The target was an acyl-CoA thioesterase from Acidobacteriota.

Target sequence: MGIVYHGAYVSWFEVARTEYCRAAGFPYRRMEDSGLLILVTRVECVYRRPARYDDRVLVRARVTELASRGLAFAYDVLDENGRRLADGASRHVFADVKGRPARAPEEVLEVLERFRGA

Starting minibinder sequence: MKVDDPEIEVKELKGKKGKIIAHLEAFYDPELDEYWVYLSSVADPDDPNGLLLISLKIVKEKEELRRAARELVREVEEELRKRGYL

Every structure and outcome described here was computed, and none was measured.

The first step changed the binder's isoleucine 54 to arginine and lysine 60 to alanine, and predicted binding fell sharply. Ile54, on strand 4, had rested against target Ala16, Glu19 and Val59, pairing its backbone with Val59, while the loop residue Lys60 had touched target Tyr53. The variant could not be placed reliably. Burying arginine's charge may have been costly, but either substitution could have contributed.

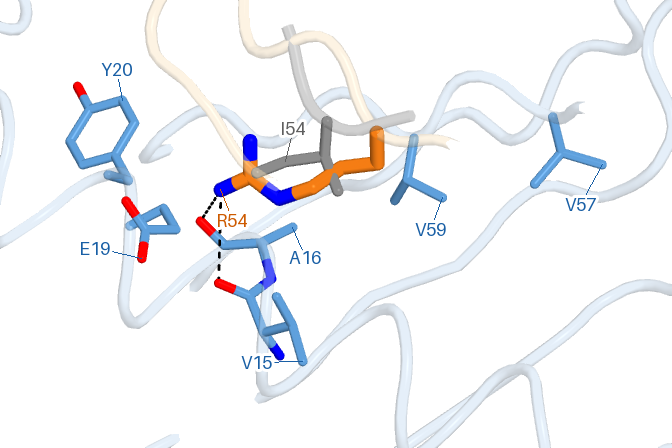
Isoleucine 54 to arginine, with the old side chain gray, the new one orange, and target residues including Ala16, Glu19 and Val59 blue. Only one of the repeated predictions is pictured each time, with dashes for its possible hydrogen bonds; a bond that most other predictions lack is treated as absent in the text.

Changing alanine 68 to valine and leucine 72 to arginine, both in helix 1, was likely a major setback for predicted binding. Ala68 had only grazed target Asp54, and Leu72 had lain against target Arg56. No dependable complex emerged. One arginine may have repelled the other, although valine's extra bulk was not tested separately.

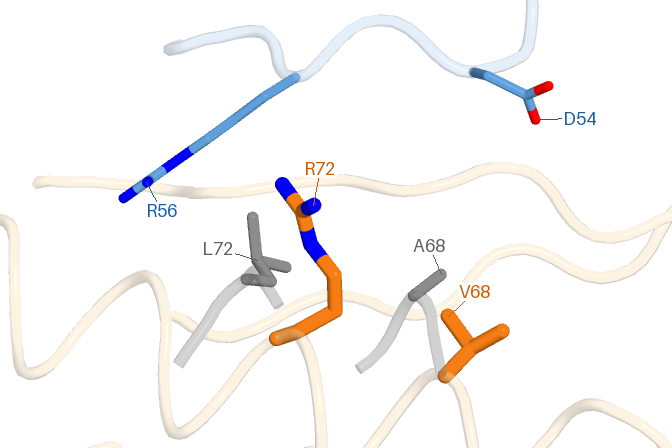
Leucine 72 to arginine and alanine 68 to valine, with target Asp54 and Arg56.

The glutamate 75 to serine variant was predicted to bind about as well as the incumbent, still the starting design. On helix 1, Glu75 had formed a salt bridge with target Arg56 but also sat near the like charge of target Glu80. Serine still touched Arg56, and binder Lys57 gained a salt bridge to target Asp54. The gains and losses perhaps cancelled, and the substitution was not kept.

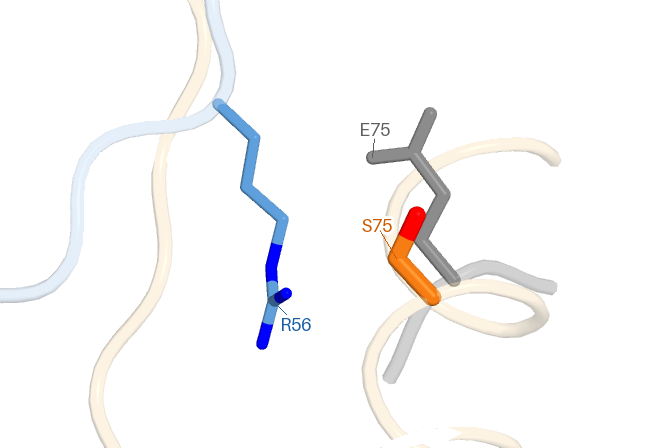
Glutamate 75 to serine, with target Arg56.

Isoleucine 54 to asparagine, made alone, was classed as strongly reducing predicted affinity. The model found no convincing pose to replace the one in which isoleucine met target Ala16, Glu19 and Val59. Asparagine is similar in size but polar, which suggested that this site needed a hydrophobic side chain.

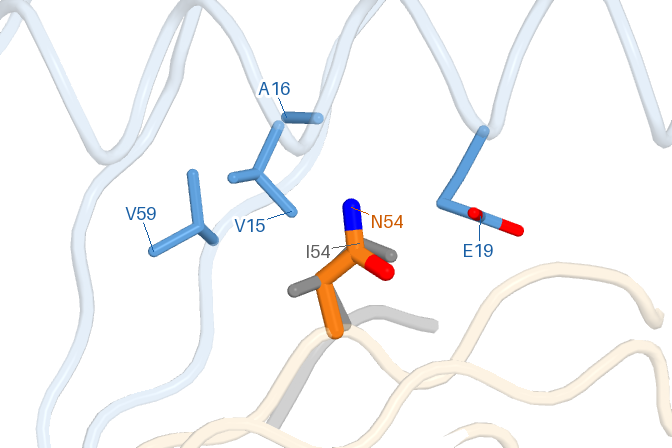
Isoleucine 54 to asparagine, with target Val15, Ala16, Glu19 and Val59.

Relative to the incumbent, isoleucine 54 to alanine with arginine 67 to phenylalanine greatly weakened the modelled association. Alanine removed most of the side chain that had met target Ala16 and Val59, and phenylalanine could not keep the salt bridge from helix 1 to target Asp54. The pose became uncertain, and the two losses could not be weighed separately.

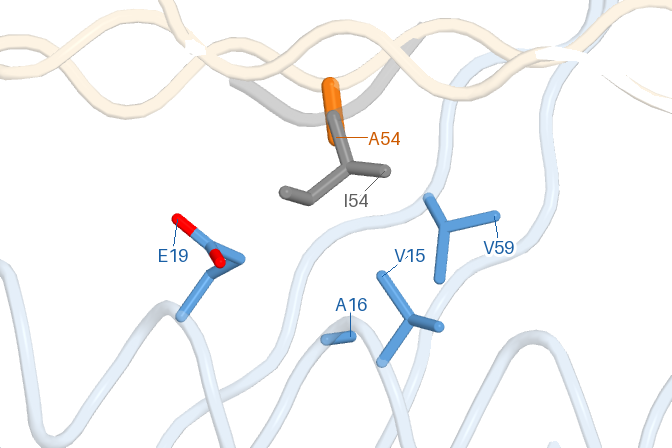
Isoleucine 54 to alanine, laid onto the earlier pose, with target Val15, Ala16, Glu19 and Val59.

After valine 59 was changed to lysine, predicted binding declined. This strand 4 valine had only brushed target Tyr53 and Asp54, and lysine made no lasting contact. Elsewhere, Asp54 lost its backbone hydrogen bond to binder Ile58 and its salt bridge to binder Arg67, and binder Val42 left target Ala23. A residue with little contact of its own had apparently helped to position its neighbours.

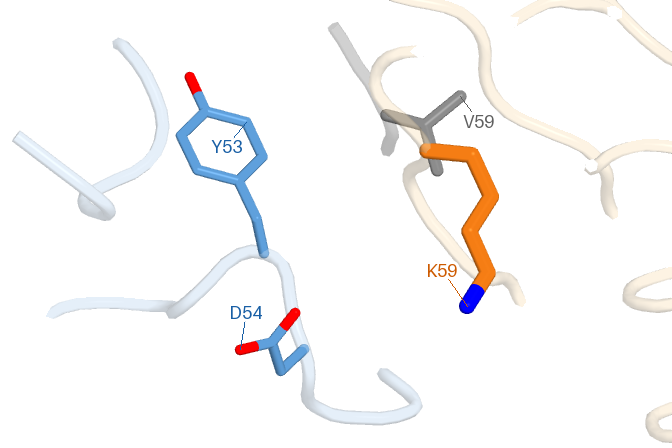
Valine 59 to lysine, with target Tyr53 and Asp54.

Leucine 56 to methionine, also on strand 4, was likely a setback in the predictions. Methionine kept leucine's contacts with target Trp12 and Val57, including the backbone bond to Val57. Binder Leu53 gained contact with target Leu58 and Arg60, while binder Ser55 left target Arg56. These shifts did not clearly explain the loss, though branched leucine may have fitted better than flexible methionine.

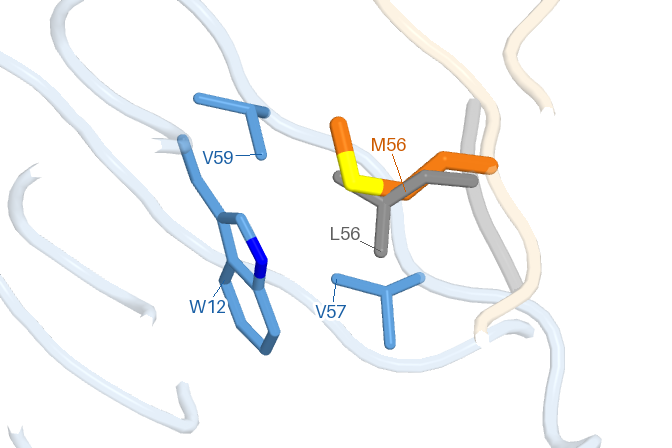
Leucine 56 to methionine, with target Trp12, Val57 and Val59.

The leucine 32 to phenylalanine variant was predicted to bind the target worse. This loop position had touched target Tyr5, and the ring reached Gly7 and Ala8 as well, while binder Trp36 picked up target Ser11. The added contacts did not account for the outcome, a reminder that touching more surface need not mean fitting better.

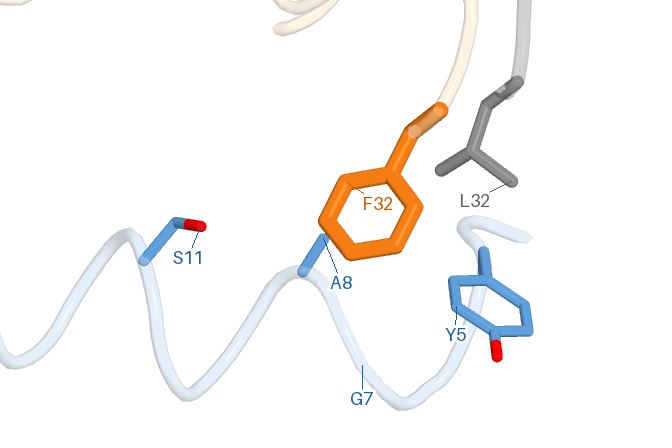
Leucine 32 to phenylalanine, with target Tyr5, Gly7, Ala8 and Ser11.

Tyrosine 38 to serine with leucine 56 to valine was rated heavily affinity-reducing in the predictions. Tyr38, on strand 3, had covered target Val15 and Glu19 and hydrogen-bonded to the latter, while Leu56 had met target Trp12 and Val57. No trustworthy pose remained. Shortening both side chains probably left the hydrophobic middle of the interface underfilled.

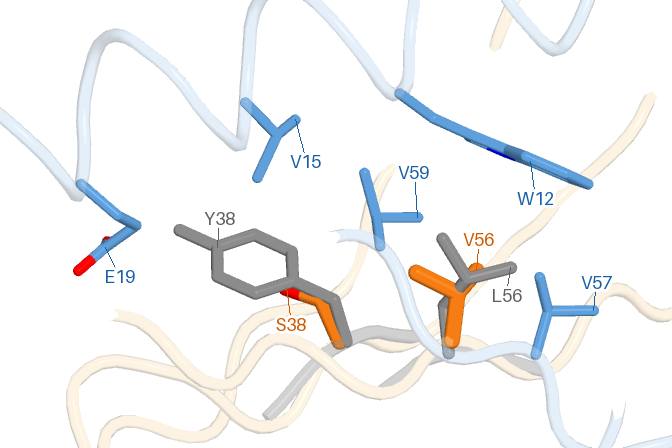
Leucine 56 to valine and tyrosine 38 to serine, with target Trp12, Val15, Glu19, Val57 and Val59.

Compared with the incumbent, glutamate 34 to alanine and tryptophan 36 to arginine together weakened the computed association. On strand 3, Glu34 had hydrogen-bonded to target Tyr53, and Trp36 had lain against target Trp12 and Val15. Both replacements merely skimmed those partners, although binder Leu53 gained contact with target Leu58. The missing hydrogen bond and the loss of a broad ring over nonpolar surface were both plausible causes.

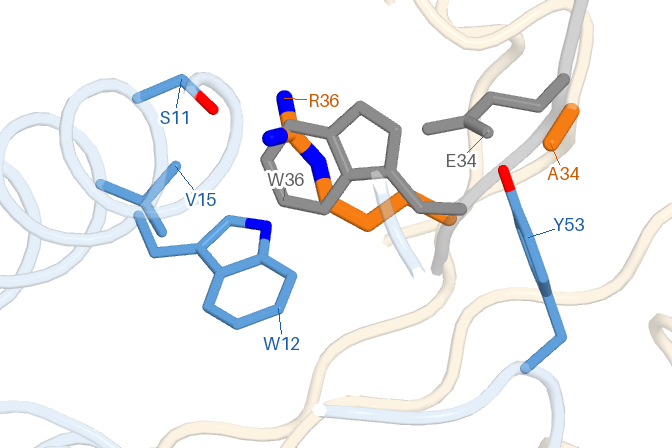
Tryptophan 36 to arginine and glutamate 34 to alanine, with target Ser11, Trp12, Val15 and Tyr53.

Predicted binding after tyrosine 38 to aspartate was much reduced. The complex could no longer be modelled with confidence. Aspartate lacked the ring that had covered target Val15, and it would have faced target Glu19 with a like charge in place of a hydrogen-bond donor. This single substitution implicated position 38 directly.

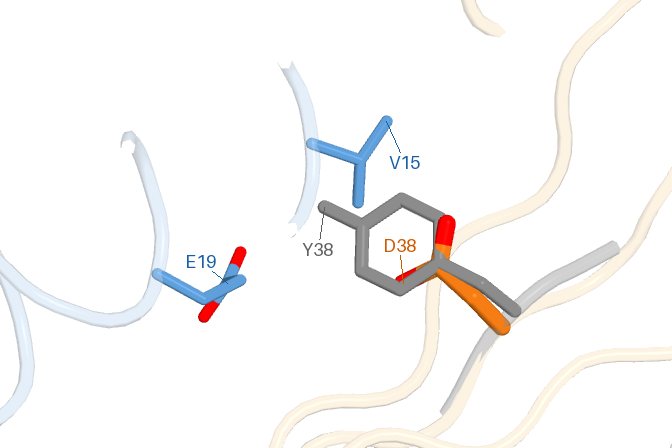
Tyrosine 38 to aspartate, with target Val15 and Glu19.

Glutamate 34 to valine with lysine 60 to phenylalanine was likely a severe setback for modelled binding. Both original residues had contacted target Tyr53, Glu34 through a hydrogen bond, and the variant had no reliable pose. This edge of the site, which included target Asp54 and Asp55, may have suited polar partners better, but neither substitution was isolated.

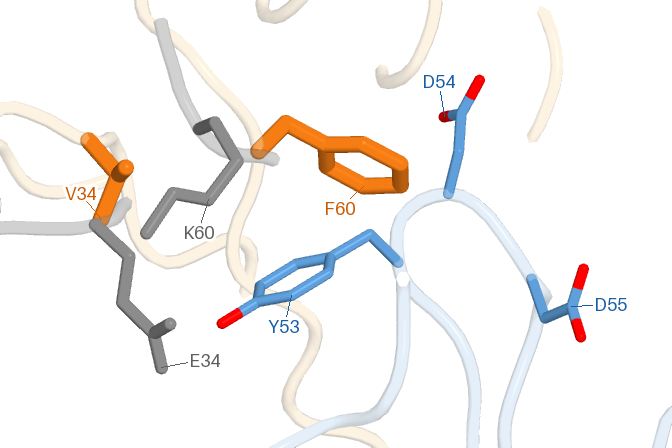
Lysine 60 to phenylalanine and glutamate 34 to valine, laid onto the earlier pose, with target Tyr53, Asp54 and Asp55.

The leucine 51 to glutamate variant was predicted to bind far better, and it became the incumbent. Leucine, in the loop before strand 4, had made no persistent contact. Glutamate lay against target Arg60 and formed a salt bridge with target Arg62, despite the like charge of target Asp76 nearby. New backbone hydrogen bonds joined binder Gly50 to target Phe115 and binder Leu52 to target Ala61, and binder Leu53 reached Arg60. Side-chain contacts of binder Ile54 with target Val59 and binder Ser55 with target Arg56 were lost. An acid beside this basic patch seemed to draw the loop in and extend the strand pairing.

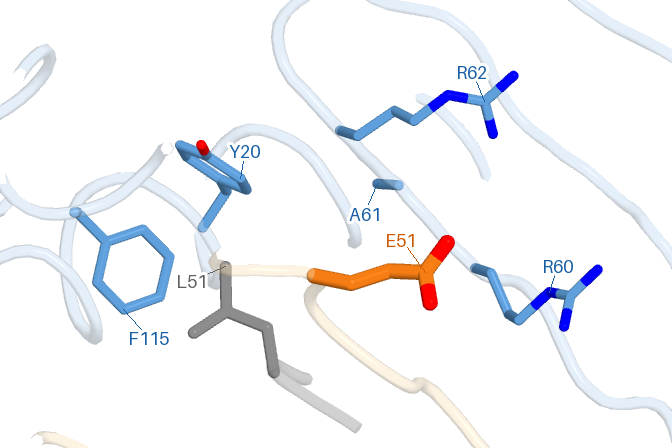
Leucine 51 to glutamate, with target Tyr20, Arg60, Ala61, Arg62 and Phe115.

Asparagine 49 to valine with leucine 56 to glutamine, made on the new incumbent, was judged to cut predicted affinity steeply. The loop residue Asn49 had scarcely reached target Phe115 and Arg116, whereas Leu56 had sat against target Trp12 and Val57. No credible pose was found. A polar amide in that hydrophobic site was the likelier culprit, though the pairing left this unproven.

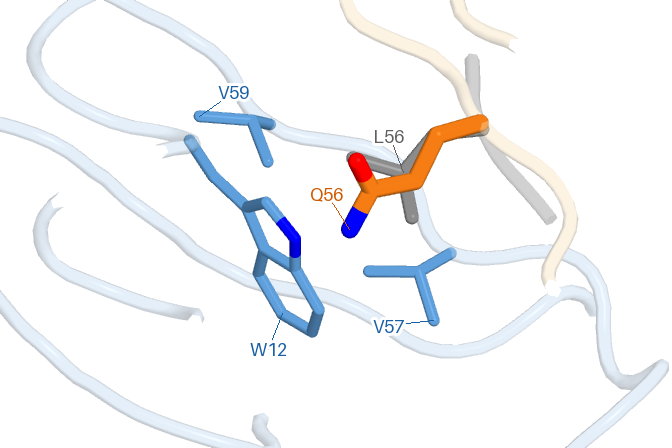
Leucine 56 to glutamine, laid onto the earlier pose, with target Trp12, Val57 and Val59.

Relative to the incumbent, aspartate 44 to asparagine with leucine 52 to phenylalanine weakened the predicted association. Loop position 44 made no steady contact either way. On strand 4, phenylalanine kept contact with target Glu19 and Tyr20 and added Ala23, but the backbone bonds to target Ala61 and Phe115 disappeared. Binder Ile54 regained target Val59, while binder Glu64 came near the like charge of target Asp54. The larger ring may have pushed the extended pairing apart.

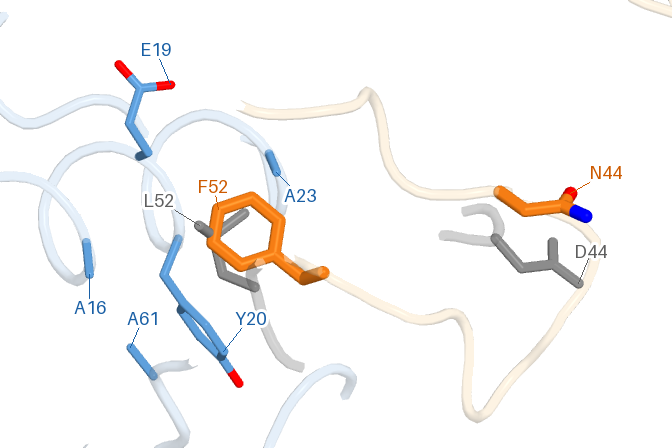
Leucine 52 to phenylalanine and aspartate 44 to asparagine, with target Ala16, Glu19, Tyr20, Ala23 and Ala61.

Predicted binding after leucine 32 to phenylalanine and glutamate 51 to glutamine dropped a long way. Phe32 touched only target Tyr5, as leucine had. Gln51 lay against target Arg62 without a salt bridge and left Arg60, and binder Gly50 lost its bond to target Phe115, though binder Leu53 and Ile54 gained contact with target Leu58 and Val59. Removing the charge probably loosened the loop, but Phe32 had already been unfavorable alone and may have shared the cost.

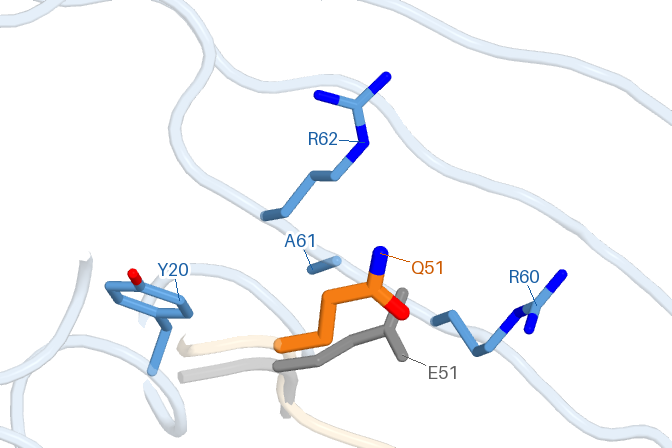
Glutamate 51 to glutamine, with target Tyr20, Arg60, Ala61 and Arg62.

Isoleucine 54 to asparagine with lysine 57 to histidine was likely a large setback in the predictions. Ile54 had met target Ala16 and Glu19, and Lys57, also on strand 4, had lain along target Arg56. The variant had no well-defined pose. Asparagine alone had done the same to the starting design, so little could be learned about histidine.

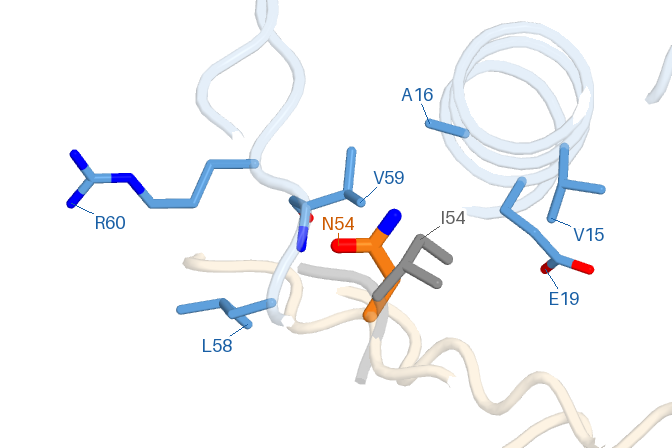
Isoleucine 54 to asparagine, laid onto the earlier pose, with target residues including Ala16, Glu19 and Val59.

The variant with glycine 50 to methionine and leucine 56 to tyrosine was expected to bind far worse. Gly50 had bonded through its backbone to target Phe115, and Leu56 had fitted against target Trp12 and Val57. The model could not settle on a complex. Methionine may have restricted a loop shape that glycine allowed, tyrosine may have overfilled leucine's site, or both.

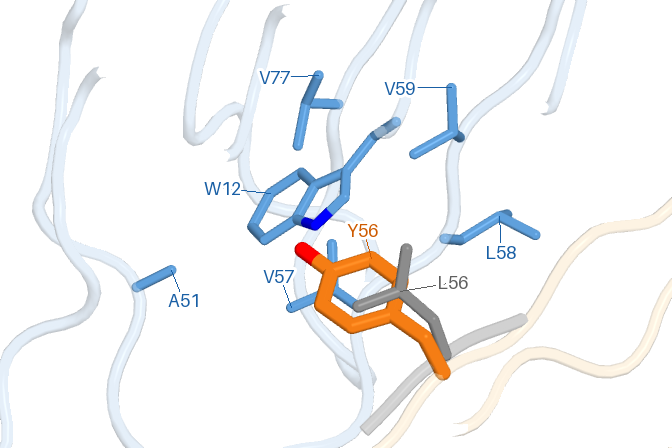
Leucine 56 to tyrosine, laid onto the earlier pose, with target residues including Trp12, Val57 and Val59.

Serine 40 to alanine with serine 55 to tyrosine was classed as enhancing predicted affinity, and the variant became the incumbent. On strand 3, alanine gave up a hydrogen bond to target Glu19 but stayed against it. On strand 4, tyrosine traded a hydrogen bond with target Arg56 for packing against Arg56 and Leu58, and binder Leu53 also reached Leu58. Broader nonpolar contact may have outweighed the lost bonds, though neither substitution could be credited alone. Binder Glu51 lost its salt bridge to target Arg62, so that particular bridge appeared dispensable.

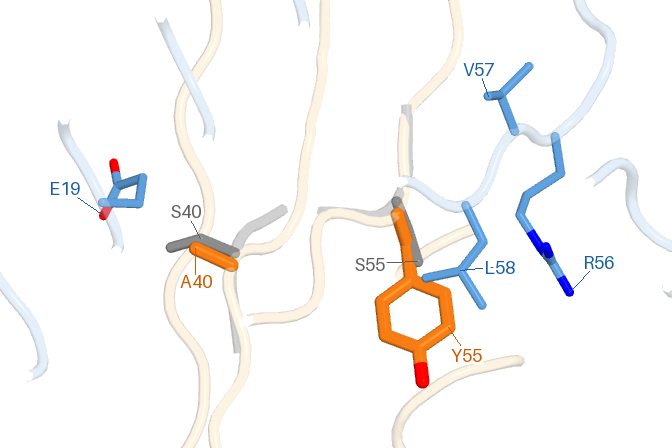
Serine 55 to tyrosine and serine 40 to alanine, with target Glu19, Arg56, Val57 and Leu58.

This last incumbent was the best design overall, carrying serine 40 to alanine, leucine 51 to glutamate and serine 55 to tyrosine. It was predicted to bind far better than the start, with a confidently modelled interface.

Final sequence: MKVDDPEIEVKELKGKKGKIIAHLEAFYDPELDEYWVYLASVADPDDPNGELLIYLKIVKEKEELRRAARELVREVEEELRKRGYL

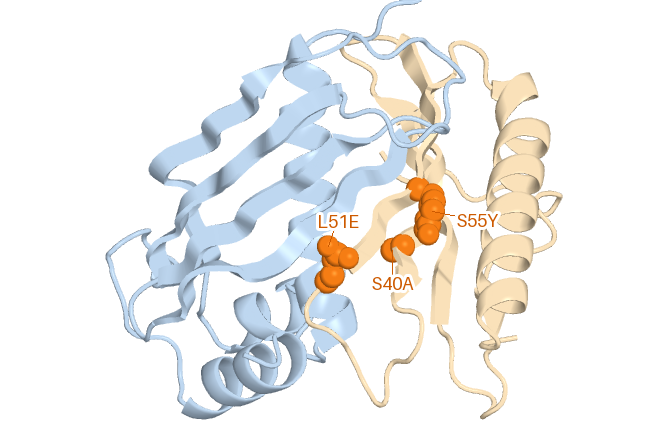
The whole final complex, with the target pale blue, the binder pale orange, and the side chains that differ from the start as orange spheres.

The predictions favored a binder whose strand 4 paired with the target's backbone, through binder Leu52, Ile54, Leu56 and Ile58 opposite target Ala61, Val59, Val57 and Asp54, with binder Gly50 reaching target Phe115. That row called for aliphatic side chains of the right size, particularly isoleucine at 54 by target Ala16 and leucine at 56 by target Trp12. Beside it, they favored aromatics on strand 3, with Tyr38 covering target Val15 and bonding to Glu19 and, less directly tested, Trp36 against target Trp12. The clearest gain came from an acid at binder position 51, near target Arg60 and Arg62. Tyrosine at 55, over target Arg56 and Leu58, was favored together with alanine at 40.

The predictions disfavored polar or charged replacements at binder positions 54 and 38, lysine at 59, phenylalanine at 32, and even a change as mild as methionine at 56. Paired substitutions also argued, less firmly, against extra bulk at 50 and 52, a positive charge at 72, and removing the polar residues at 34 and 60 around target Tyr53. Overall, the modelled target preferred a well-fitted hydrophobic centre and unbroken backbone pairing to a mere increase in contact.